The target is an Inovirus Gp2 family protein from Enterobacterales.

Target sequence: MYYQHTREDIEMNQRYNLDNRHAPFNERYLERMWIVLNNAINQHSRTLAVIAILRLPEYRDIGDSISSIPDHNGNIMSRFIESLREKITAYQKRKAKQNIRVHYSELRYAWVREYESGKKPHYHIVLLFNHDTFNTLGHYRNESDNLGTLIADAWLSALSLSAFSEYRTLVHFPDNPLYYLHAHSTDFVDIYNSLTFRLSYFAKERSKIYSRDNRSFGCSQR

Starting minibinder: MPRRMSERELLERAIELFGAYLRGDRGEFERIARELRAALEIYDEDPEFARSIRFFIAFNERLL

The two are predicted to dock like this:
């Protein structure tokens, strides 16, 4: 039998790099995100991780927003991922036509749906890329052929807003959104621990509203 | 018997531990983890660094 102190001691000795200000956490989400991260690094030893927040338009921001209001069954995120994968492929083809060597980049991800009081839900996502393919976000509002723009335009495509580039601001890259995970670098452990600490926020229970019709979490399966 | 390891040696060994995880080599992972934990018991130069290595081990150990 675990007395209360023994269980807490075991947890302290096995303490994971979690942001305990946001406890309790969904442990299943944590483990799935950690596996996705490790699989990305296994395939691309120089992995670029990008943190982003994907927002839905307000009802009055667009004239037909009712028809484009994302359903709560998770289809919007599937459309986003599919669109982003297509845009990455197209990016690689454009570079190949220019005789510019571009490394293959598998797209991996993990996302959570979050609720704010009085507002539509929003999504936190970590996107994982080959750093040999994409070295930074670029200036996503004003540039047409960089990673930040690919991400923003994929979101607009999922929202049926591709004609309106002014809505790229629905994608927000928070402060310090990039993590450079180079598996053979001496800073790897530090950056890895920093990212896992930040990702624990995705798994906080108190901001989740669970529904069988709408997924609160999604991630790469391989 | 544990030997004293420098910060660079600890980091390099932690990277090797991660390699064992990626290969699915549980035996090698556990051997390196024991070595690192023993070295960290006598490592007193930077407690925050030592804690970061312990987190890294525990994190990947859970996923084995």
């Amino acid at each position: 039998m675990y007395y209360q102190h023994t269980r807490e001691d075991i947890e302290m000795n096995q303490r994971y790099n979690l942001d305990n200000r946001h406890a309790p956490f969904n442990e299943r989400y944590l483990e799935r995100m950690w596996i996705v991260l490790n699989n990305a690094i296994n395939q691309h030893s120089r992995t670029l991780a990008v943190i982003a927040i994907l927002r839905l338009p307000e009802y009055r921001d667009i004239g037909d927003s009712i028809s484009s209001i994302p359903d709560h069954n998770g289809n919007i995120m599937s459309r986003f991922i599919e669109s982003l994968r297509e845009k990455i492929t197209a990016y690689q083809k454009r570079k190949a036509k220019q005789n510019i060597r571009v490394h293959y980049s598998e797209l991996r991800y993990a996302w959570v749906r979050e609720y704010e009081s009085g507002k539509k839900p929003h999504y936190h996502i970590v996107l994982l890329f080959n750093h040999d393919t994409f070295n930074t976000l670029g200036h996503y509002r004003n540039e047409s052929d960089n990673l930040g723009t690919l991400i923003a335009d994929a979101w607009l495509s999922a929202l049926s807003l591709s004609a309106f580039s002014e809505y790229r601001t629905l994608v927000h890259f928070p402060d310090n959104p990039l993590y450079y995970l180079h598996a053979h670098s001496t800073d790897f452990v530090d950056i890895y621990n920093s990212l896992t600490f930040r990702l624990s926020y995705f798994a906080k229970e108190r901001s989740k509203i669970y529904s069988r019709d709408n997924r609160s979490f999604g991630c790469s399966q391989r | 018997m544990p030997r004293r390891m420098s910060e660079r040696e600890l980091l390099e060994r932690a990277i090797e531990l991660f390699g064992a995880y990626l290969r699915g080599d549980r035996g090698e992972f556990e051997r390196i983890a024991r070595e690192l934990r023993a070295a960290l018991e006598i490592y007193d130069e930077d407690p925050e660094f030592a804690r970061s290595i312990r987190f890294f081990i525990a994190f990947n150990e859970r996923l084995l």

All structures and binding effects described here are computed, and it would take experiments to confirm them.

What does F55Y+F56V do to the binder's third helix?

Prediction: Computed binding goes down sharply from the starting design. Binder Phe55 originally rests against target Arg15, Tyr16 and Asn17, and Phe56 against target Phe188, Val189 and Tyr192. With a hydroxyl added to one ring and the other replaced by valine, the variant has no reliable placement. Lost hydrophobic coverage is a plausible cause, though either mutation could be responsible.

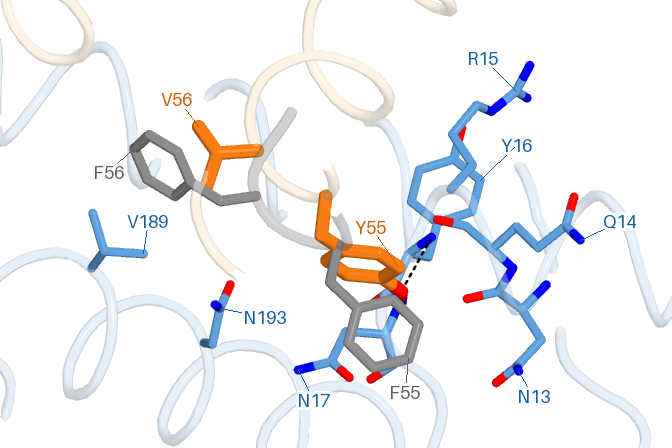
F55Y+F56V near target Arg15, Tyr16, Asn17 and Val189, with old side chains gray, new ones orange and target residues blue. Here and below, any dashes link polar atoms that lie close in one sampled model; the text counts only contacts that most of the models share.

How does S52T+F56Y fare on the same helix?

Prediction: It ranks far lower than the start. Binder Ser52 makes a backbone hydrogen bond with target Asn193. Threonine adds a branch there, while tyrosine brings a polar tip to the largely hydrophobic surroundings of binder Phe56. Either might fit poorly, but the modelled complex is too uncertain to tell.

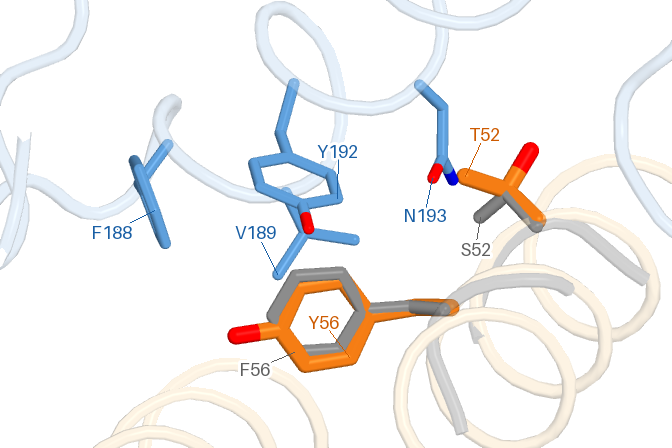
S52T+F56Y overlaid on the earlier pose, with target Phe188, Val189, Tyr192 and Asn193.

What about I15L+G19Q, on the first helix?

Prediction: Computed binding goes up, and this variant becomes the current lead. Binder Ile15 only grazes target Ala183, His184, Ser185 and Phe188, whereas Leu15 settles against His184 and Phe188. Binder Gln19 also reaches target His184, where glycine had no lasting contact. Leucine branches farther from the backbone and both new residues suit a helix, so fit and helix stability may each contribute. Both mutations carry forward.

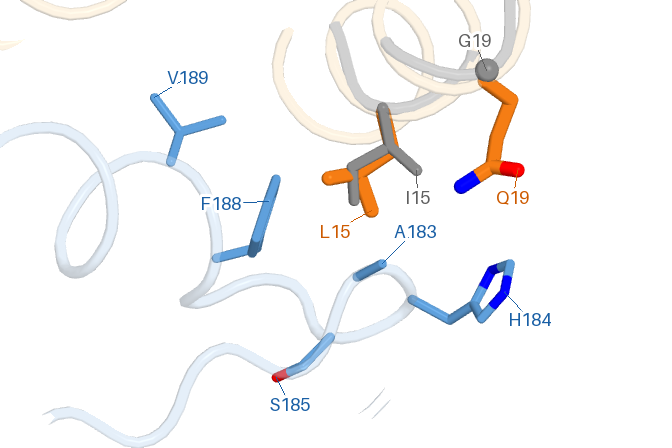
I15L+G19Q beside target Ala183, His184, Ser185 and Phe188.

Where does L22H+F56T rank against the current lead?

Prediction: It ranks much lower. Binder Leu22, on the first helix, normally leans on target Asn42, and histidine makes that position more polar. Threonine removes the ring that covers target Phe188, Val189 and Tyr192. No convincing bound arrangement emerges, as with the other Phe56 replacements, which suggests that phenylalanine matters here.

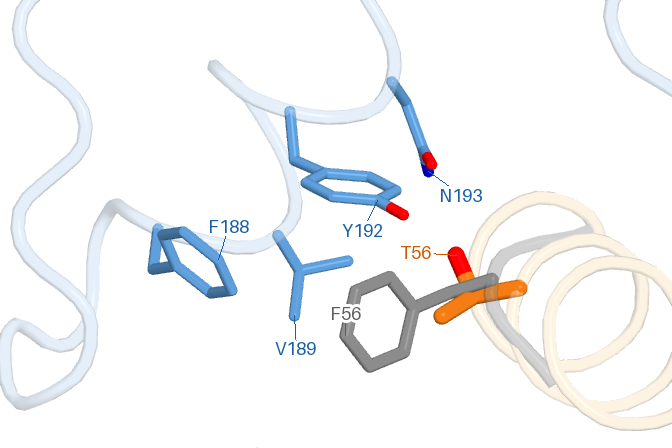
F56T overlaid on the earlier pose, with target Phe188, Val189 and Tyr192.

What happens with L10F+A58D?

Prediction: The result is a large predicted loss. Binder position 10, on the first helix, has no steady target contact as leucine or phenylalanine. On the third helix, Ala58 touches target Arg15 and Tyr16, but Asp58 holds neither in this variant, and binder Arg62 stops packing against target Glu31. New contacts, including a hydrogen bond from binder Gln19 to the backbone of target Ala183, apparently cannot compensate. The contacts leave open which mutation is at fault.

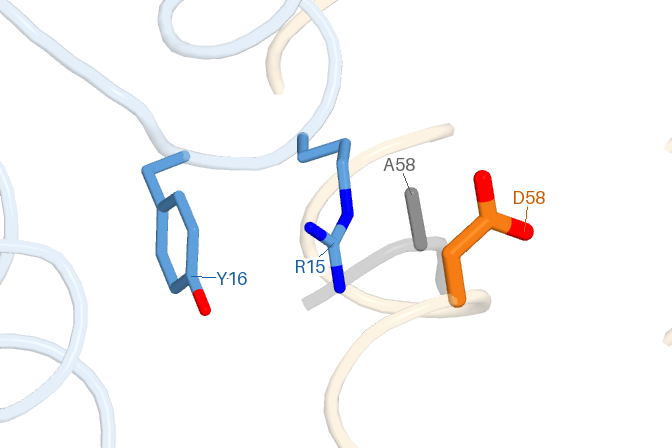
A58D with target Arg15 and Tyr16.

How does the first helix take F18Q+L22F?

Prediction: The predicted effect is strongly negative. In the current lead, Phe18 lies against target Asn38, Ile41, Phe188 and Tyr192, with Leu22 against target Asn42. The variant docks differently: Gln18 hydrogen bonds to the backbone of target Gly118, and Phe22 meets target Glu116 and Ser117. Trading a ring that spans two target helices for a polar amide may remove an anchor, although the added bulk at 22 could also matter.

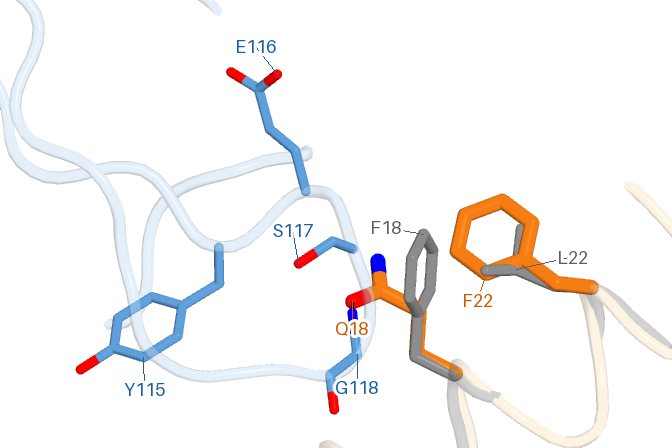
F18Q+L22F near target Glu116, Ser117 and Gly118, with the old binder overlaid on the new pose.

What comes of A58D+F59L, on the third helix?

Prediction: This is a predicted gain, and both mutations join the current lead. Binder Asp58 keeps alanine's contacts with target Arg15 and Tyr16 and adds a salt bridge to Arg15. Binder Leu59 touches target Trp34, Tyr192 and Thr196 just as phenylalanine did, while binder Phe55 loses target Tyr16. The charge pairing is an appealing explanation, but aspartate made no such bridge alongside L10F, so its value seems to depend on context, and leucine may contribute too.

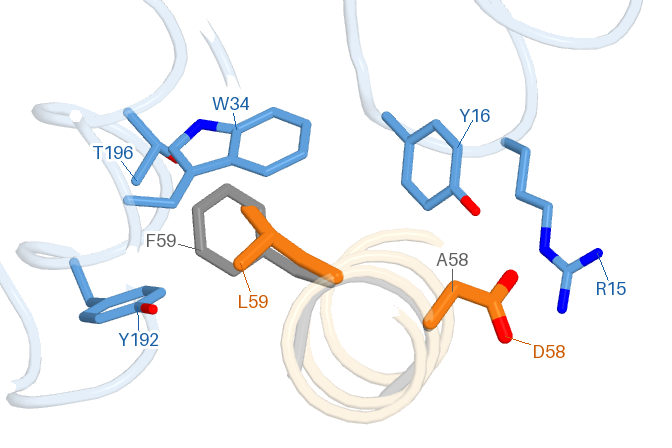
A58D+F59L among target Arg15, Tyr16, Trp34, Tyr192 and Thr196.

Which way does F55Y+N60L move computed binding?

Prediction: It goes down steeply. Binder Asn60, on the third helix, hydrogen bonds to target Asn38 and Tyr192, which the similarly sized leucine side chain cannot do. Tyrosine adds a hydroxyl to the ring lying against target Arg15 and Asn17. Missing hydrogen bonds could explain the loss, but the variant cannot be placed with any confidence.

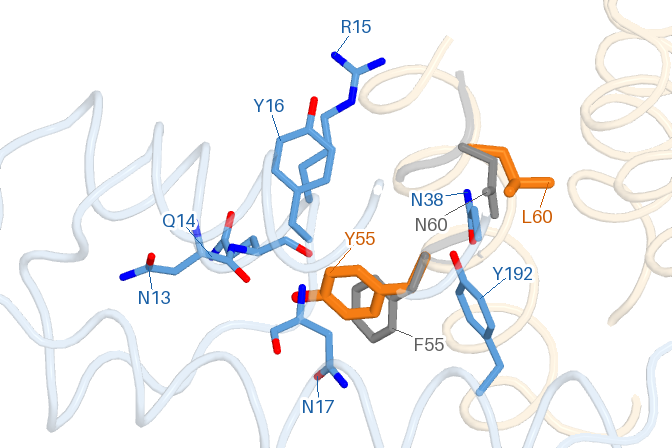
F55Y+N60L overlaid on the earlier pose, with target Arg15, Asn17, Asn38 and Tyr192.

And L15H+N60L?

Prediction: The variant ranks far lower than the current lead. The binder shifts, and His15 gives up leucine's contacts with target His184 and Phe188 to merely brush target Phe164. Binder Leu60 finds no steady partner in place of asparagine's hydrogen bonds, and binder Phe18 loses target Tyr192. Making a hydrophobic contact polar and a polar contact hydrophobic may mismatch both sites.

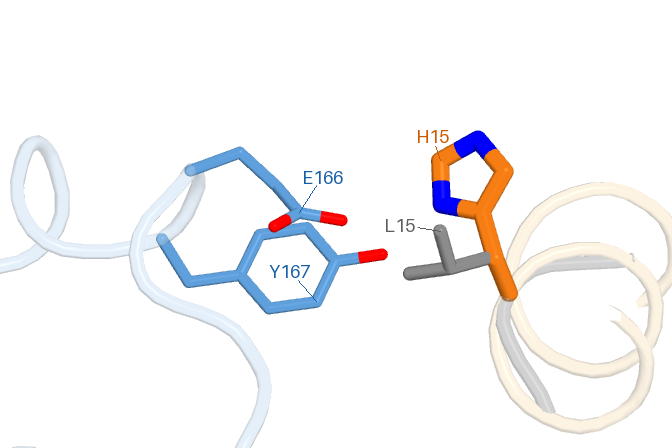
L15H near target Glu166 and Tyr167, with the old binder overlaid on the new pose.

What does L59K+R62F do near the end of the third helix?

Prediction: It brings a large predicted loss. Binder Lys59 still touches target Trp34 and Thr196, even hydrogen bonding to the latter, but loses Tyr192. Binder Phe62 lies against target Arg15 and Glu31 without arginine's salt bridges to target Glu27 and Glu31. The binder shifts, and its Leu11 and Phe18 lose contacts too. Placing a charge in a mostly hydrophobic site while removing one from an acidic site is a plausible cause.

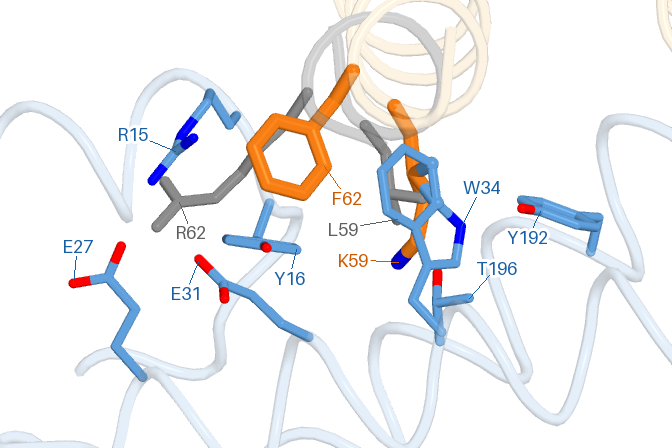
L59K+R62F with target Arg15, Glu27, Glu31, Trp34 and Thr196.

How does L15Y+Q19H compare?

Prediction: Computed binding goes down a long way. Binder Leu15 fits against target His184 and Phe188, while Gln19 in the current lead only skims target Ala183 and His184. Two rigid rings may be hard to accommodate here, though without a dependable model of the complex, crowding remains a guess.

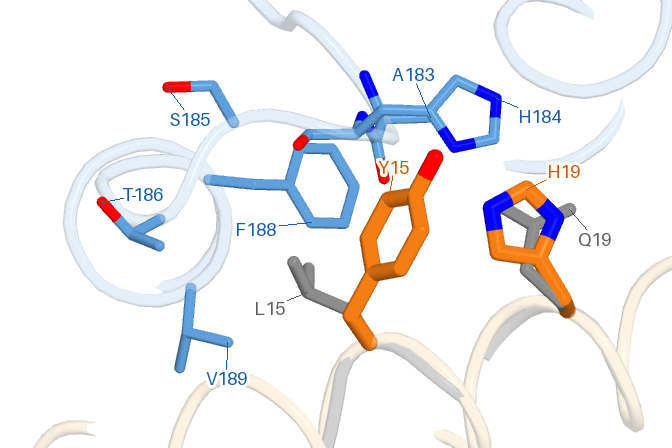
L15Y+Q19H overlaid on the earlier pose, with target Ala183, His184 and Phe188.

What is the effect of R37Q+S52T?

Prediction: The predicted effect is negative, and large. Binder Arg37, on the second helix, sits near target Arg15, so neutral glutamine might be expected to ease repulsion. Yet the variant finds no well-defined position on the target. Both variants containing S52T fare this way, hinting that a branched side chain disturbs the backbone hydrogen bond with target Asn193, though neither isolates it.

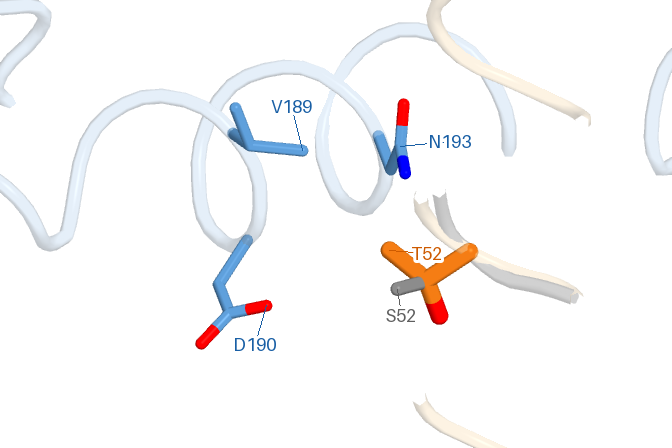
S52T overlaid on the earlier pose, with target Val189, Asp190 and Asn193.

Where does L15V+N60L land?

Prediction: It ranks much lower. The binder's shorter Val15 scarcely reaches target Phe188 and Val189, and Leu60 again makes no lasting contact. Target Arg15 also loses its packing with binder Asp58 and its salt bridge with binder Glu61. Every variant with N60L shows a large predicted loss, pointing to the hydrogen bonds with target Asn38 and Tyr192, although each has a second mutation.

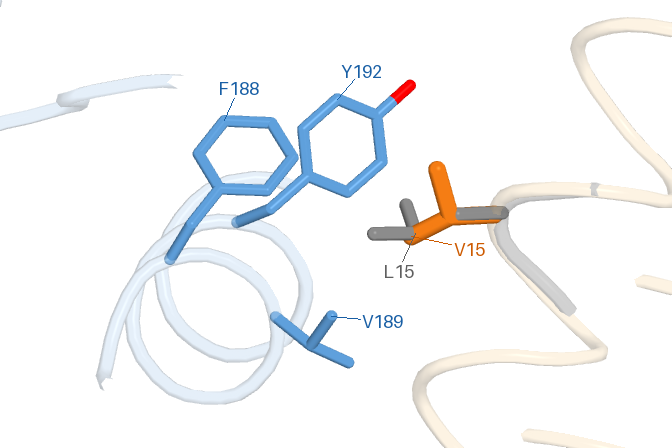
L15V near target Phe188, Val189 and Tyr192, with the old binder overlaid on the new pose.

What follows from L11K+Q19G, on the first helix?

Prediction: Computed binding is about unchanged, and the current lead stays. Binder Leu11 rests on target Val189, whereas Lys11 only brushes target Thr186 and Asp190. Returning position 19 to glycine removes a faint contact with target Ala183 and His184. Both binder positions therefore seem peripheral.

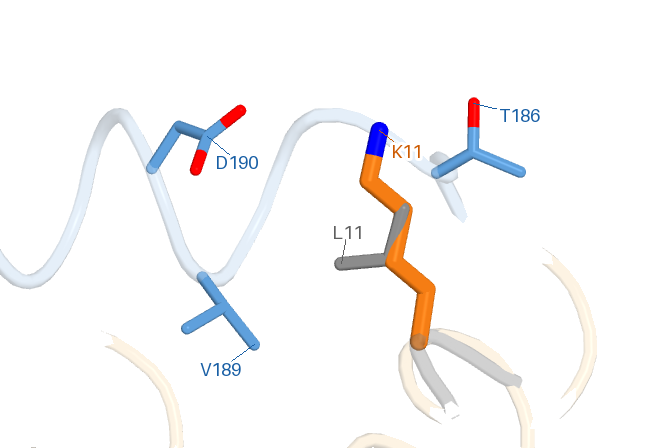
L11K beside target Thr186, Val189 and Asp190.

How does L11V+R62A fare?

Prediction: It ranks about level with the current lead, which is kept. Binder Val11 touches target Thr186 instead of Val189. Ala62 retains target Tyr16 but gives up the salt bridges to target Glu27 and Glu31, and binder Asp58 loses its bridge to target Arg15. There may be compensation: binder Gln19 and Phe55 regain target His184 and Tyr16, respectively, and binder Arg37 no longer sits close to target Arg15.

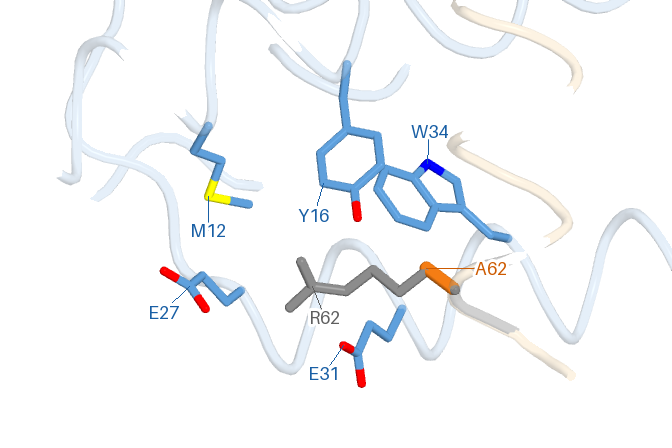
R62A with target Tyr16, Glu27 and Glu31.

What about F18Y+F55Y?

Prediction: The predicted loss is large. Each mutation adds just a hydroxyl, one to the ring facing target Asn38, Ile41, Phe188 and Tyr192, the other to the ring facing target Arg15 and Asn17. A buried hydroxyl needs room and a hydrogen bond partner, which these sites may lack. As with every variant containing F55Y, the placement is unreliable, so the role of F18Y is unclear.

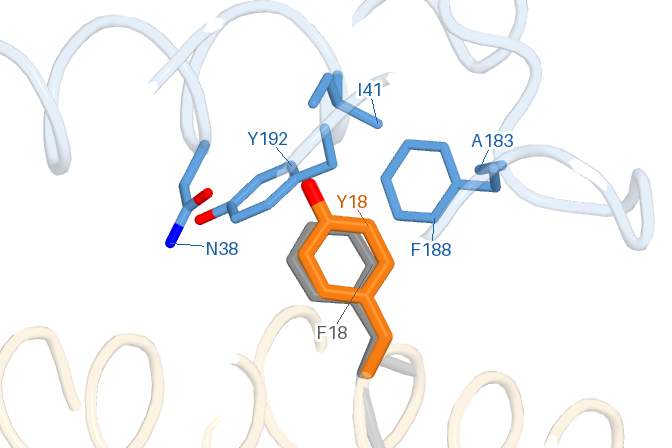
F18Y overlaid on the earlier pose, with target Asn38, Ile41, Phe188 and Tyr192.

The best design overall carries I15L+G19Q+A58D+F59L. It ranks far higher than the start, and its interface is predicted with confidence.

Final minibinder: MPRRMSERELLERALELFQAYLRGDRGEFERIARELRAALEIYDEDPEFARSIRFFIDLNERLL

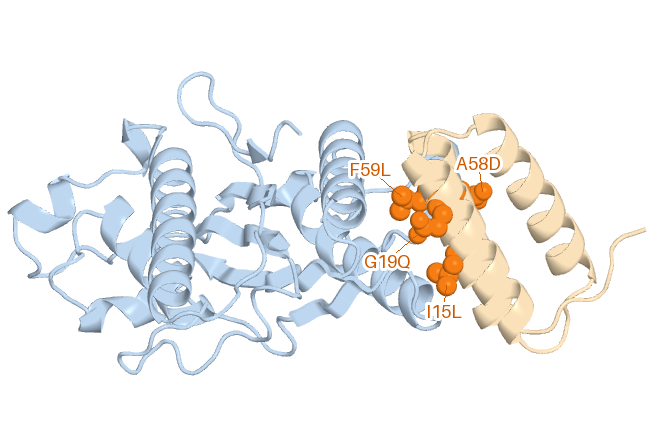
The whole final complex, with the target pale blue, the binder pale orange and the side chains of I15L+G19Q+A58D+F59L as orange spheres.

So what does this target want from a binder? Since the mutations come in pairs, preferences at single positions are inferences. The predictions favor a hydrophobic center on the binder's first and third helices: Phe18 and Phe56 around target Phe188 and Tyr192, Leu15 against target His184 and Phe188, and Leu59 against target Trp34, Tyr192 and Thr196. They also favor keeping binder Phe55 beside target Arg15 and Asn17.

Among polar contacts, they favor binder Asn60 for its hydrogen bonds to target Asn38 and Tyr192, a small Ser52 beside target Asn193 and, together with Leu59, an acidic Asp58 facing target Arg15. Binder Tyr21 and Leu63 also touch the target but are untested. Binder positions 11 and 19 look more forgiving, and the Arg62 salt bridges appear dispensable, at least in L11V+R62A.

The predictions argue against shrinking the binder's phenylalanines at 18 and 56, adding hydroxyls at 18, 55 or 56, branching at 52, putting lysine at 59 or leucine at 60, and replacing Leu15 with valine or a polar ring. Variants with rings at 10, 22 or 62 also rank far lower, though their partner mutations may be to blame.